Side-chain replacements in a nanobody against Pseudomonas DNA polymerase III

The surface that this nanobody covered on Pseudomonas DNA polymerase III centered on a short helical stretch, bordered by loops bearing threonine, histidine and proline. Nothing here was measured: every structure and every outcome was computed.

Target sequence: MDTIVDHIRKHTLKRYLIGIDLECTCWPAEMVGAPDRMEREVIEIGLAAIDMEKLEIVGTHSVLIKPEHHPVLSEFCTSLTTITNEMLECAPLFPEGLDQAMGWLSKFNEDYAWCSWGMFDLHHLQHESHRKGVELGLRSTLHFNAKTLYSQSHPRLKRRGMKSALDHEGVKLAGTHHRGVDDATNMARLIIHEQGARQASRGAKS

Starting nanobody: DVQLQESGGGLVQAGGSLRLSCAASGSLSNYLYLGWWRQAPGKEREFVARISPDGSTTLADSVKGRFTISIDSAENTLALQMNRLKPEDTAVYYCFAIKTGLYWGQGTQVTVSS

In silico complex, binder last:
Amino acid sequence: MDTIVDHIRKHTLKRYLIGIDLECTCWPAEMVGAPDRMEREVIEIGLAAIDMEKLEIVGTHSVLIKPEHHPVLSEFCTSLTTITNEMLECAPLFPEGLDQAMGWLSKFNEDYAWCSWGMFDLHHLQHESHRKGVELGLRSTLHFNAKTLYSQSHPRLKRRGMKSALDHEGVKLAGTHHRGVDDATNMARLIIHEQGARQASRGAKS
Amino acid sequence: DVQLQESGGGLVQAGGSLRLSCAASGSLSNYLYLGWWRQAPGKEREFVARISPDGSTTLADSVKGRFTISIDSAENTLALQMNRLKPEDTAVYYCFAIKTGLYWGQGTQVTVSS
């Protein structure tokens, strides 16, 4: 069974893999009058860079972003993400925030692919970029859905969330779960651990 | 249906300690997160602390180093240990839980006298 890294290497020669996790404004499903799902706005772009040749994290980054259309975070959003209104007071709006994230990525000289846990992050970045009149610099043709790739090589694992995958690999969550940078970092640790465990199995002598 | 009940509030002198408890319906391991918010007189609610059932914690900057959040699995309760209390900590403290939505307890009063 191919690991996430094995699969990506079959489809690209890029050296780096950027794990990306978004945190967005959100409301409880039962809340009457809650804004529609399409009105969610990014409040954090979390990034973790994997050197796929060395199998190590070579950088992490967090960009906080102030939402425009719903500028006051719900109590649910803060409880889920630990991002507060005070933290966002001086944060850039989405166009500048996206530029800051792309600026951080420039150190990899476009020698990267990127991944997220599922398709939401790709689709939401495309949606919010279109809504706010900016170009998304991340190429969709270099996007990999780590959730699907992990599930394909672990078909007996019924729960497909990142927490379940971390538990299956025996990797303990680090940092604050549902903070974008910490979730991106834990996804990167999962990916590295999966590859390392597969290499150890291939190298073991009976 | 999530039911939450706080206890342990009261009056304490500045520099003192207090331990809040929150009893929840069902096993605490069934919740995504548990934690505490507080509301001082005339102010909006503010986040205090959050814990996941596996023990990962996050505290607001204003209480880091003074408060500790924990889960007692044997008693199926959430706790907030509050040390070196200041008059600014005077508030109603609300237990919260996240499962599919956000659920609140009724609140317990903490008063810190100077």
């Amino acid at each position: 069974m191919d690991t996430i890294v094995d699969h990506i290497r079959k489809h690209t020669l890029k050296r780096y893999l950027i794990g990306i996790d978004l945190e967005c404004t959100c409301w409880p499903a039962e809340m009457v009058g809650a804004p529609d799902r399409m009105e969610r706005e990014v409040i954090e772009i979390g990034l973790a860079a994997i050197d796929m040749e060395k199998l190590e994290i070579v950088g992490t980054h967090s960009v906080l972003i102030k939402p425009e259309h719903h500028p006051v975070l719900s109590e649910f959003c803060t409880s889920l993400t630990t991002i507060t209104n005070e933290m966002l007071e001086c944060a850039p709006l989405f166009p500048e925030g996206l530029d800051q994230a792309m600026g951080w990525l420039s150190k990899f000289n476009e020698d990267y692919a990127w991944c997220s846990w599922g398709m939401f992050d790709l689709h939401h970045l495309q949606h919010e970029s279109h809504r706010k009149g900016v170009e998304l610099g991340l190429r969709s043709t270099l996007h990999f859905n780590a959730k699907t790739l992990y599930s394909q090589s672990h078909p007996r694992l019924k729960r497909r969330g990142m927490k379940s995958a971390l538990d299956h690999e025996g990797v303990k969550l680090a940092g604050t779960h549902h903070r974008g940078v910490d979730d991106a970092t834990n996804m990167a640790r999962l990916i590295i651990h999966e590859q390392g465990a597969r290499q150890a199995s291939r190298g073991a002598k009976s | 249906d999530v039911q939450l009940q706080e206890s342990g509030g009261g009056l304490v002198q500045a520099g003192g300690s207090l331990r809040l408890s929150c009893a929840a319906s069902g096993s605490l391991s069934n919740y995504l997160y548990l934690g505490w918010w507080r509301q001082a007189p005339g102010k909006e609610r503010e986040f205090v602390a959050r814990i996941s059932p596996d023990g990962s914690t996050t505290l607001a900057d204003s209480v880091k180093g003074r408060f500790t959040i924990s889960i007692d699995s044997a008693e199926n309760t959430l706790a907030l240990q509050m040390n070196r209390l200041k008059p600014e900590d005077t508030a109603v403290y609300y237990c919260f839980a996240i499962k599919t939505g956000l659920y609140w307890g009724q609140g317990t009063q903490v008063t810190v006298s100077s």

Residues are numbered sequentially along each chain, not by an antibody scheme. The target's helical stretch, Glu75 to Thr81, met the binder's framework residues Trp37, Arg45, Phe47 and Trp104 and its CDR3, the third of its binding loops. CDR1 and CDR2 reached target Leu80, Thr82, Lys163 and the loop from Thr176 to His178. Each mutant was compared with the current lead, initially the starting nanobody.

Mutant 1. When tyrosine 33 to serine and glycine 101 to leucine were modeled, the complex was greatly destabilized. In CDR1, Tyr33 had rested against target Leu80 and His178 and hydrogen-bonded to the His177 backbone, while Gly101 in CDR3 had grazed target Pro28, Glu30 and Phe76. The mutant could not be placed reliably. Leucine may have crowded a spot suited to glycine, but the two effects could not be separated.

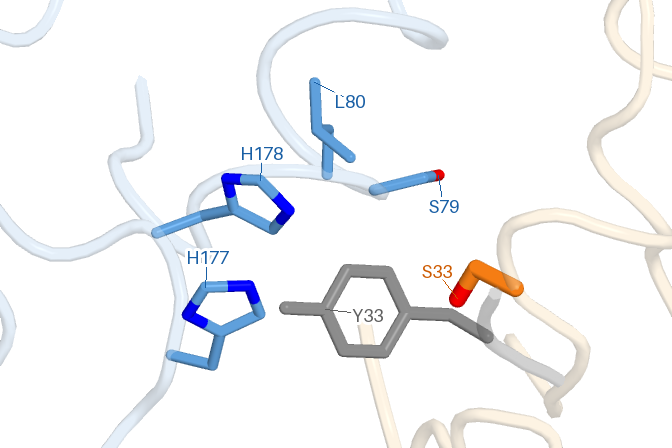
Tyrosine 33 to serine near target Leu80, His177 and His178, with the old side chain gray, the new one orange and target residues blue. The close-ups each come from a single predicted structure, whose polar contacts are dashed; the description keeps to bonds found in a majority of the models.

Mutant 2. The variant with tyrosine 33 to valine and leucine 102 to tyrosine was predicted to be by far the weaker binder, with no dependable binding position. Leu102 in CDR3 had lain against target Glu75 and Phe76. A longer, rigid ring may have fitted poorly there, and valine could not offer Tyr33's hydroxyl.

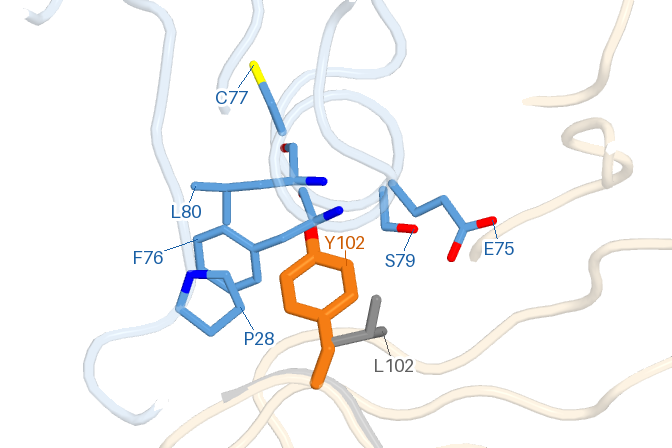
Leucine 102 to tyrosine, overlaid on the earlier pose, near target Glu75 and Phe76.

Mutant 3. For arginine 50 to tyrosine with threonine 58 to leucine, both in CDR2, the predicted binding outlook was strongly negative. Arg50 had hydrogen-bonded to the backbone of target Leu80 and His177, Thr58 had bonded to target Thr176, and both had leaned on target Thr82. No credible pose emerged, plausibly because arginine's branched tip can donate to several backbone oxygens, whereas tyrosine cannot match that and leucine's side chain donates nothing.

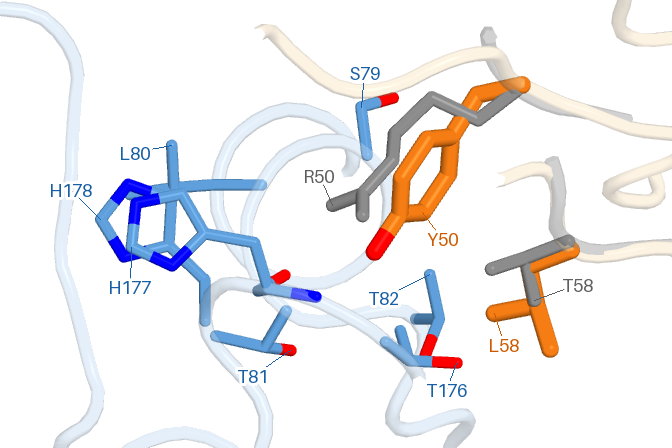
Arginine 50 to tyrosine and threonine 58 to leucine, overlaid on the earlier pose, near target Leu80, Thr82, Thr176 and His177.

Mutant 4. The variant with tyrosine 33 to tryptophan and isoleucine 98 to phenylalanine was severely impaired in predicted binding. Ile98 in CDR3 had nestled against target Ser79 and Leu80, and Tyr33 had also touched Leu80. Enlarging both may have overfilled that space, though the pose was too uncertain to tell.

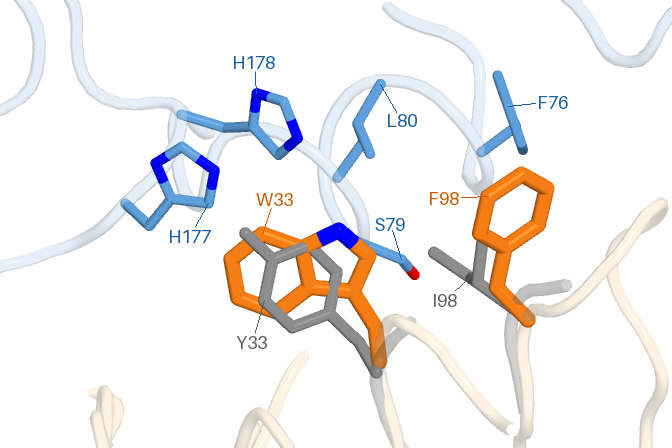
Tyrosine 33 to tryptophan and isoleucine 98 to phenylalanine, overlaid on the earlier pose, around target Ser79 and Leu80.

Mutant 5. For leucine 32 to lysine and leucine 34 to valine in CDR1, the model indicated improved binding. Leu32 had brushed target Leu80 and His178, Lys32 brushed only Leu80, and position 34 made no lasting contact either way. Elsewhere, binder Phe47 gained contact with target Thr82 and binder Thr100 formed a backbone-to-backbone hydrogen bond with target Ala29, while Thr58 lost its bond to target Thr176. The benefit may have been indirect, through the seating of the loops. This became the current lead.

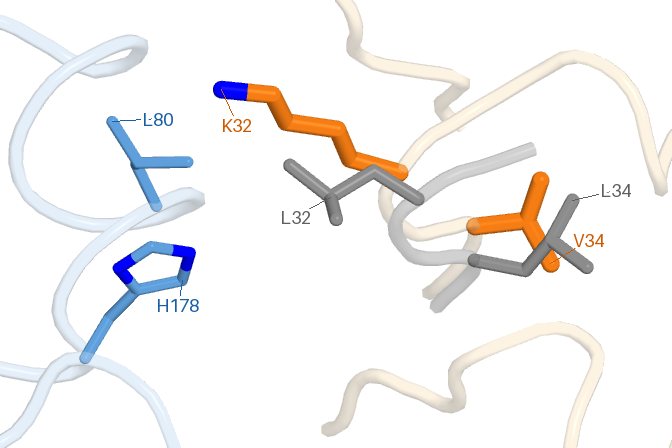
Leucine 32 to lysine and leucine 34 to valine, with target Leu80 and His178.

Mutant 6. With tyrosine 33 to tryptophan and phenylalanine 96 to leucine put into the binder, predicted affinity fell steeply. In the current lead, Tyr33 had touched target Leu80, and Phe96 in CDR3 had covered target Ser79. The mutant had no trustworthy pose. Tryptophan may have been too bulky, or leucine a poor substitute for a flat ring against the helix.

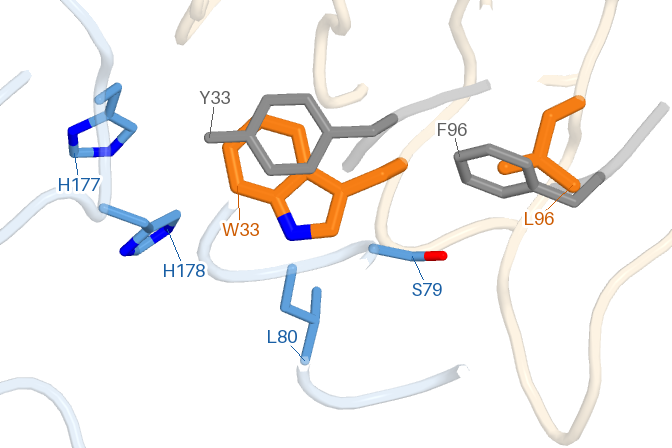
Tyrosine 33 to tryptophan and phenylalanine 96 to leucine, near target Ser79, Leu80 and His178.

Mutant 7. Modeling phenylalanine 96 to threonine with isoleucine 98 to methionine left the complex heavily destabilized and its arrangement unresolved. Phe96 and Ile98 had together enclosed target Ser79, with Ile98 also reaching Phe76 and Leu80. A small polar residue beside a flexible chain probably formed a less well-shaped nonpolar surface.

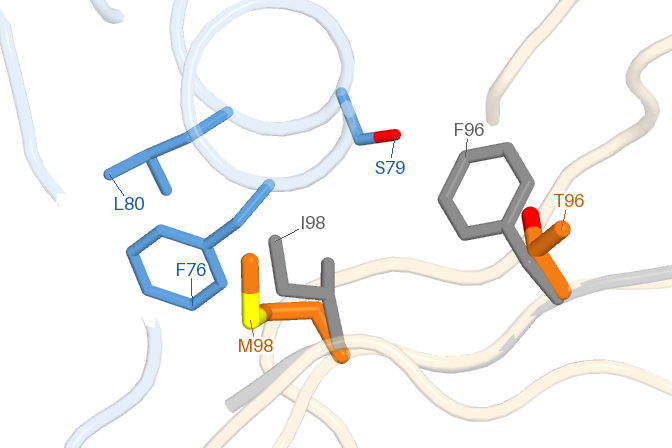
Phenylalanine 96 to threonine and isoleucine 98 to methionine, overlaid on the earlier pose, near target Phe76, Ser79 and Leu80.

Mutant 8. Built from the current lead, the variant with threonine 58 to leucine and threonine 100 to valine was a much weaker binder in the prediction and found no convincing position. Thr58 had sat against target Thr82. Thr100 in CDR3 had bonded to target Ala29 through its backbone, which valine shares, so leucine's bulk at 58 was a plausible but unproven cause.

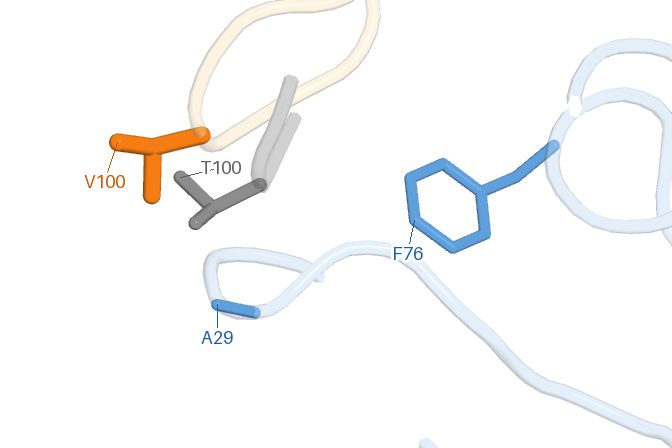
Threonine 100 to valine, overlaid on the earlier pose, beside target Ala29 and Phe76.

Mutant 9. The computed outlook for arginine 50 to histidine with aspartate 54 to tryptophan was very unfavorable. Arg50 had bonded to the backbone of target Leu80 and touched Thr82, while Asp54 in CDR2 had formed a salt bridge with target Lys163. The replacements shortened one side chain and traded the other's charge for bulk, and either might explain why no reliable complex appeared.

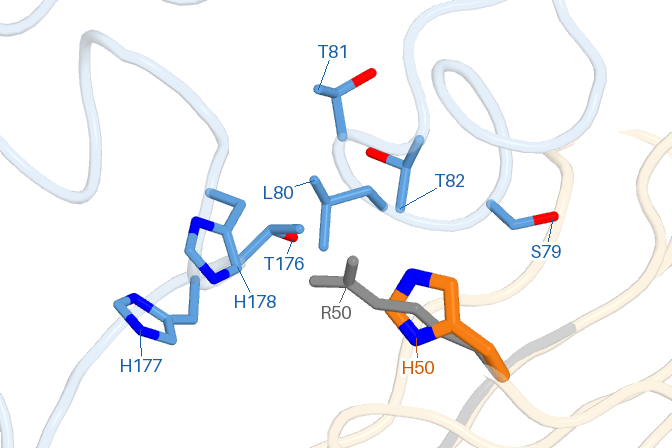
Arginine 50 to histidine, overlaid on the earlier pose, near target Leu80, Thr82 and His177.

Mutant 10. In predicted binding, the variant with serine 56 to alanine and threonine 100 to lysine was improved. Position 56 in CDR2 stayed clear of the target before and after. Thr100's backbone bond to target Ala29 gave way to Lys100's light contact with Pro28, Ala29 and Phe76, which did not readily explain the gain. Both replacements joined the current lead.

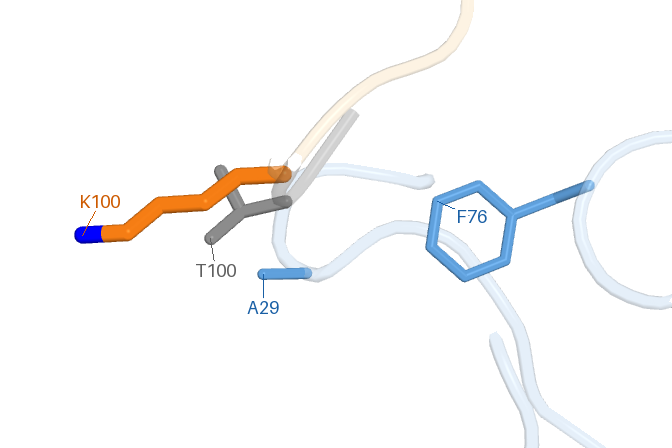
Threonine 100 to lysine beside target Ala29 and Phe76.

Mutant 11. For tyrosine 33 to glycine and threonine 58 to valine, the model gave essentially unaltered binding. Gly33 lost tyrosine's contacts with target Leu80 and His178. Val58, similar in shape to threonine, kept target Thr82 but gave up the contact and hydrogen bond with Thr176, and the Asp54 salt bridge to target Lys163 also disappeared. The contacts did not explain this tolerance, but Tyr33 was evidently dispensable in this combination. The current lead stayed.

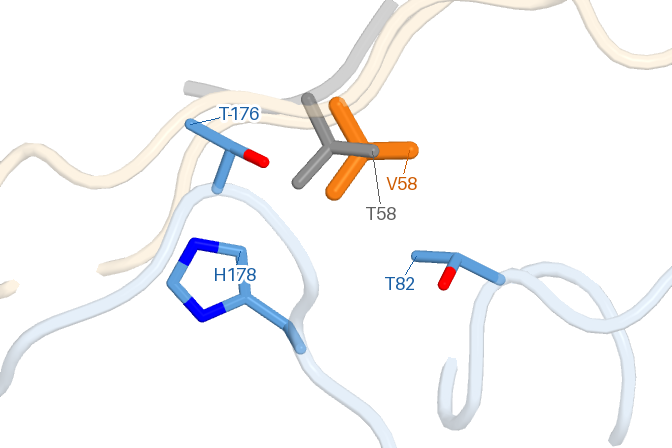
Threonine 58 to valine near target Thr82, Thr176 and His178.

Mutant 12. Introducing lysine 100 to leucine and leucine 102 to lysine sharply lowered predicted affinity and left the pose undefined. Lys100 had only skimmed target Pro28, Ala29 and Phe76, whereas Leu102 had pressed against Glu75 and Phe76. Although lysine might in principle pair with the glutamate, the result suggested that leucine's compact, nonpolar shape suited that spot better.

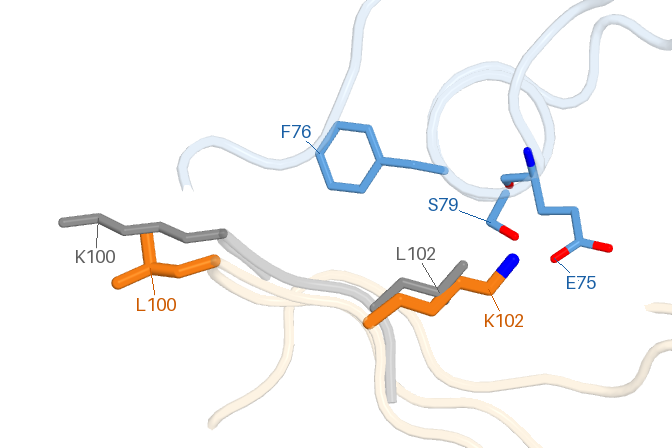
Lysine 100 to leucine and leucine 102 to lysine, overlaid on the earlier pose, near target Glu75, Phe76 and Ser79.

Mutant 13. When serine 52 to alanine and threonine 57 to serine were modeled, the complex was stabilized. Neither CDR2 position touched the target consistently before or after, and the Asp54 salt bridge to target Lys163 was lost. The contacts thus offered no explanation, though smaller side chains may have let the loop settle differently. The mutant became the current lead.

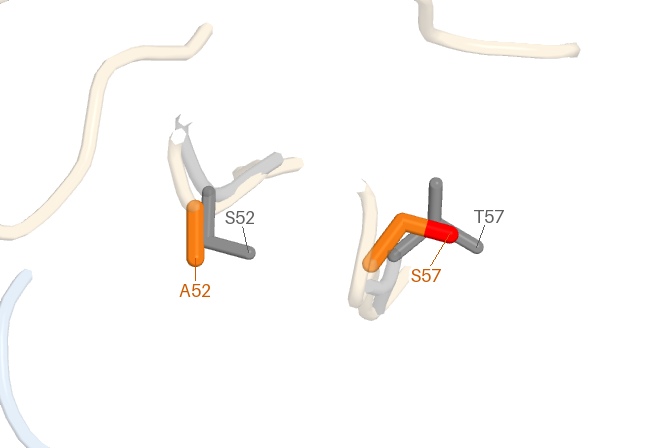
Serine 52 to alanine and threonine 57 to serine, with no target residue close enough to draw.

Mutant 14. The variant with phenylalanine 96 to tyrosine and isoleucine 98 to leucine was expected to bind far more weakly. Phe96 had covered target Ser79, and Ile98 had met Phe76, Ser79 and Leu80. Merely adding a hydroxyl and moving a branch left no believable pose, suggesting a close fit at one or both positions.

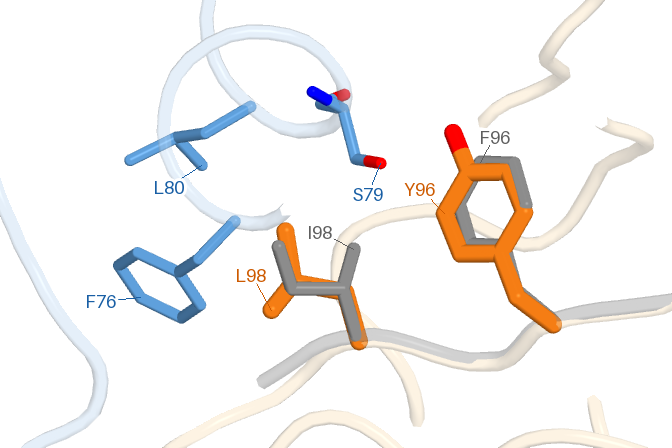
Phenylalanine 96 to tyrosine and isoleucine 98 to leucine, overlaid on the earlier pose, near target Phe76, Ser79 and Leu80.

Mutant 15. Tyrosine 33 to phenylalanine with arginine 50 to histidine had a negative predicted outlook for binding. Phe33 kept target Leu80 but lost His178 and tyrosine's hydrogen bonds to His177. His50 still touched target Thr82 and bonded to the Ser79 backbone, but lacked arginine's bonds to the Leu80 and His177 backbone. Binder Phe47 gained contact with target Ser79, which apparently could not make up for the thinner polar network.

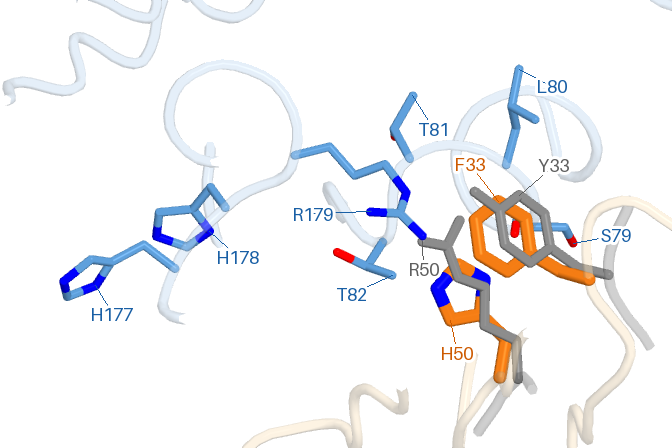
Tyrosine 33 to phenylalanine and arginine 50 to histidine, near target Ser79, Leu80, Thr82, His177 and His178.

Mutant 16. The variant with tyrosine 33 to arginine and aspartate 54 to asparagine was badly impaired in modeled binding, with no settled position. Tyr33 had engaged target Leu80, His177 and His178, while Asp54 by now only grazed target Lys163 and Leu173. A positive charge beside Leu80 and close to the binder's own Arg50 seemed the likelier problem.

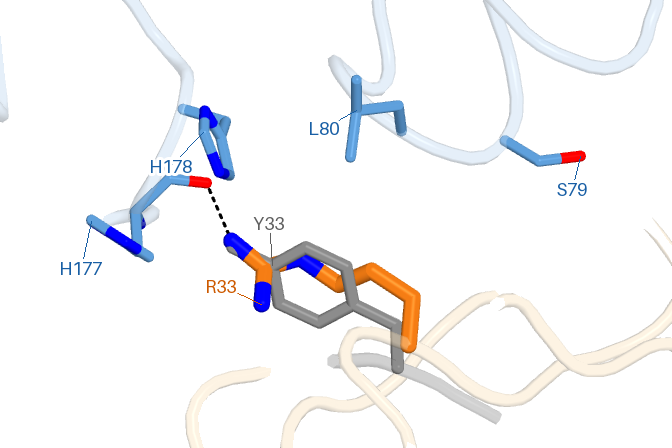
Tyrosine 33 to arginine near target Leu80, His177 and His178.

Mutant 17. For arginine 50 to tyrosine and glycine 101 to aspartate, the model reported greatly impaired binding and could not position the nanobody with confidence. Arg50 had bonded to the backbone of target Ser79, Leu80 and His177, and Gly101 had lightly touched target Pro28 and Phe76. Losing arginine's donors, or setting a charge beside those nonpolar residues, could each have been costly.

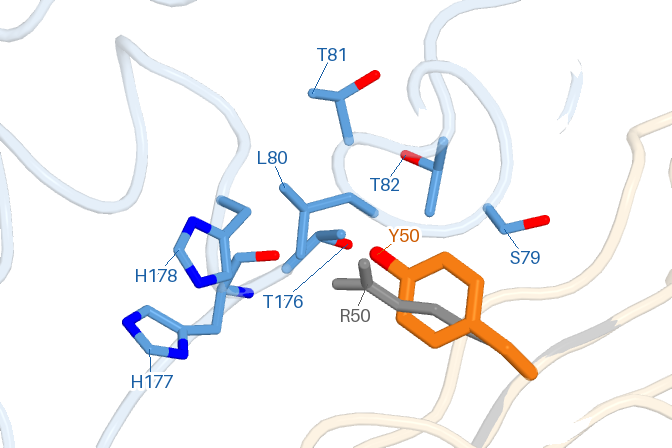
Arginine 50 to tyrosine, overlaid on the earlier pose, near target Ser79, Leu80, Thr82 and His177.

Mutant 18. With lysine 99 to serine and lysine 100 to glutamate in CDR3, predicted affinity fell. Ser99 lost lysine's faint contact with target Phe76, and Glu100 still brushed Ala29 and Phe76 but no longer Pro28. These small losses explained little. A more negative loop may have been less welcome near target Glu30 and Glu75.

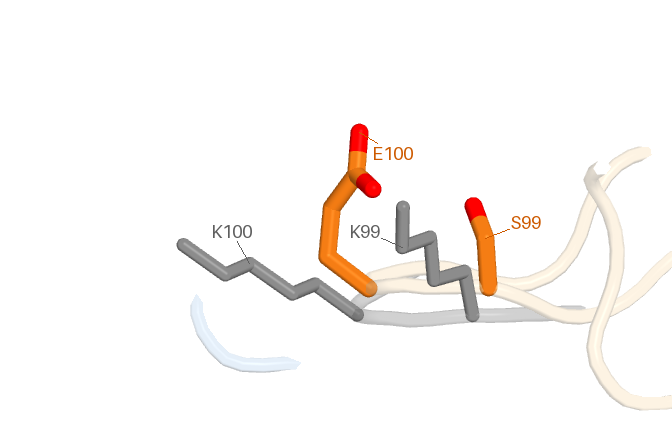
Lysine 99 to serine and lysine 100 to glutamate, with no target residue close enough to draw.

The best design was mutant 13, which had a confidently modeled interface and was predicted to bind far better than the start. It carried leucine 32 to lysine, leucine 34 to valine, serine 52 to alanine, serine 56 to alanine, threonine 57 to serine and threonine 100 to lysine.

Final nanobody: DVQLQESGGGLVQAGGSLRLSCAASGSLSNYKYVGWWRQAPGKEREFVARIAPDGASTLADSVKGRFTISIDSAENTLALQMNRLKPEDTAVYYCFAIKKGLYWGQGTQVTVSS

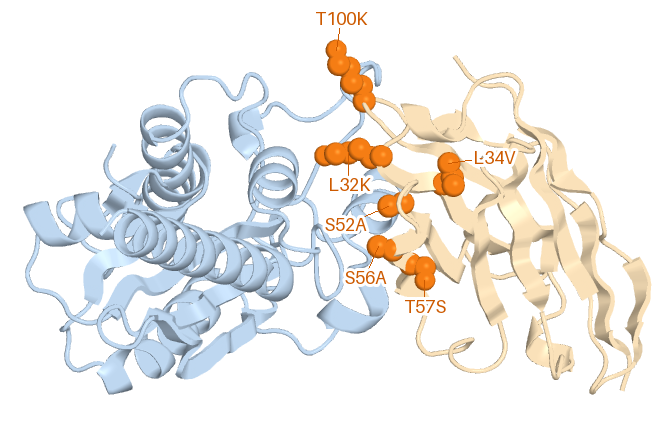
The whole final complex, with the target pale blue, the binder pale orange and side chains that differ from the start as orange spheres.

Against this target, the predictions favored a closely fitted, largely nonpolar surface over the helix at Phe76, Ser79 and Leu80, supplied by binder Phe96, Ile98 and Leu102. The framework, never varied, completed it: Trp37 hydrogen-bonded to target Ser79, Arg45 paired with Glu75, and Trp37, Phe47 and Trp104 covered Glu75 or Thr78. They also favored a long hydrogen-bond donor, Arg50, for the target backbone at Ser79, Leu80 and His177, and a small branched side chain at binder position 58 against target Thr82. Binder Tyr33 linked target Leu80, His177 and His178, although glycine was tolerated alongside Val58. The salt bridge to target Lys163 appeared optional.

Because replacements came in pairs, no single one could be credited or blamed with certainty. With that caution, the predictions argued against reshaping binder positions 96, 98 and 102, or placing rings at 50, leucine at 58, tryptophan or arginine at 33, or a side chain at 101. They favored keeping the central contacts and adjusting loop residues that touched the target lightly or not at all, while preserving the positive charge at 99 and 100.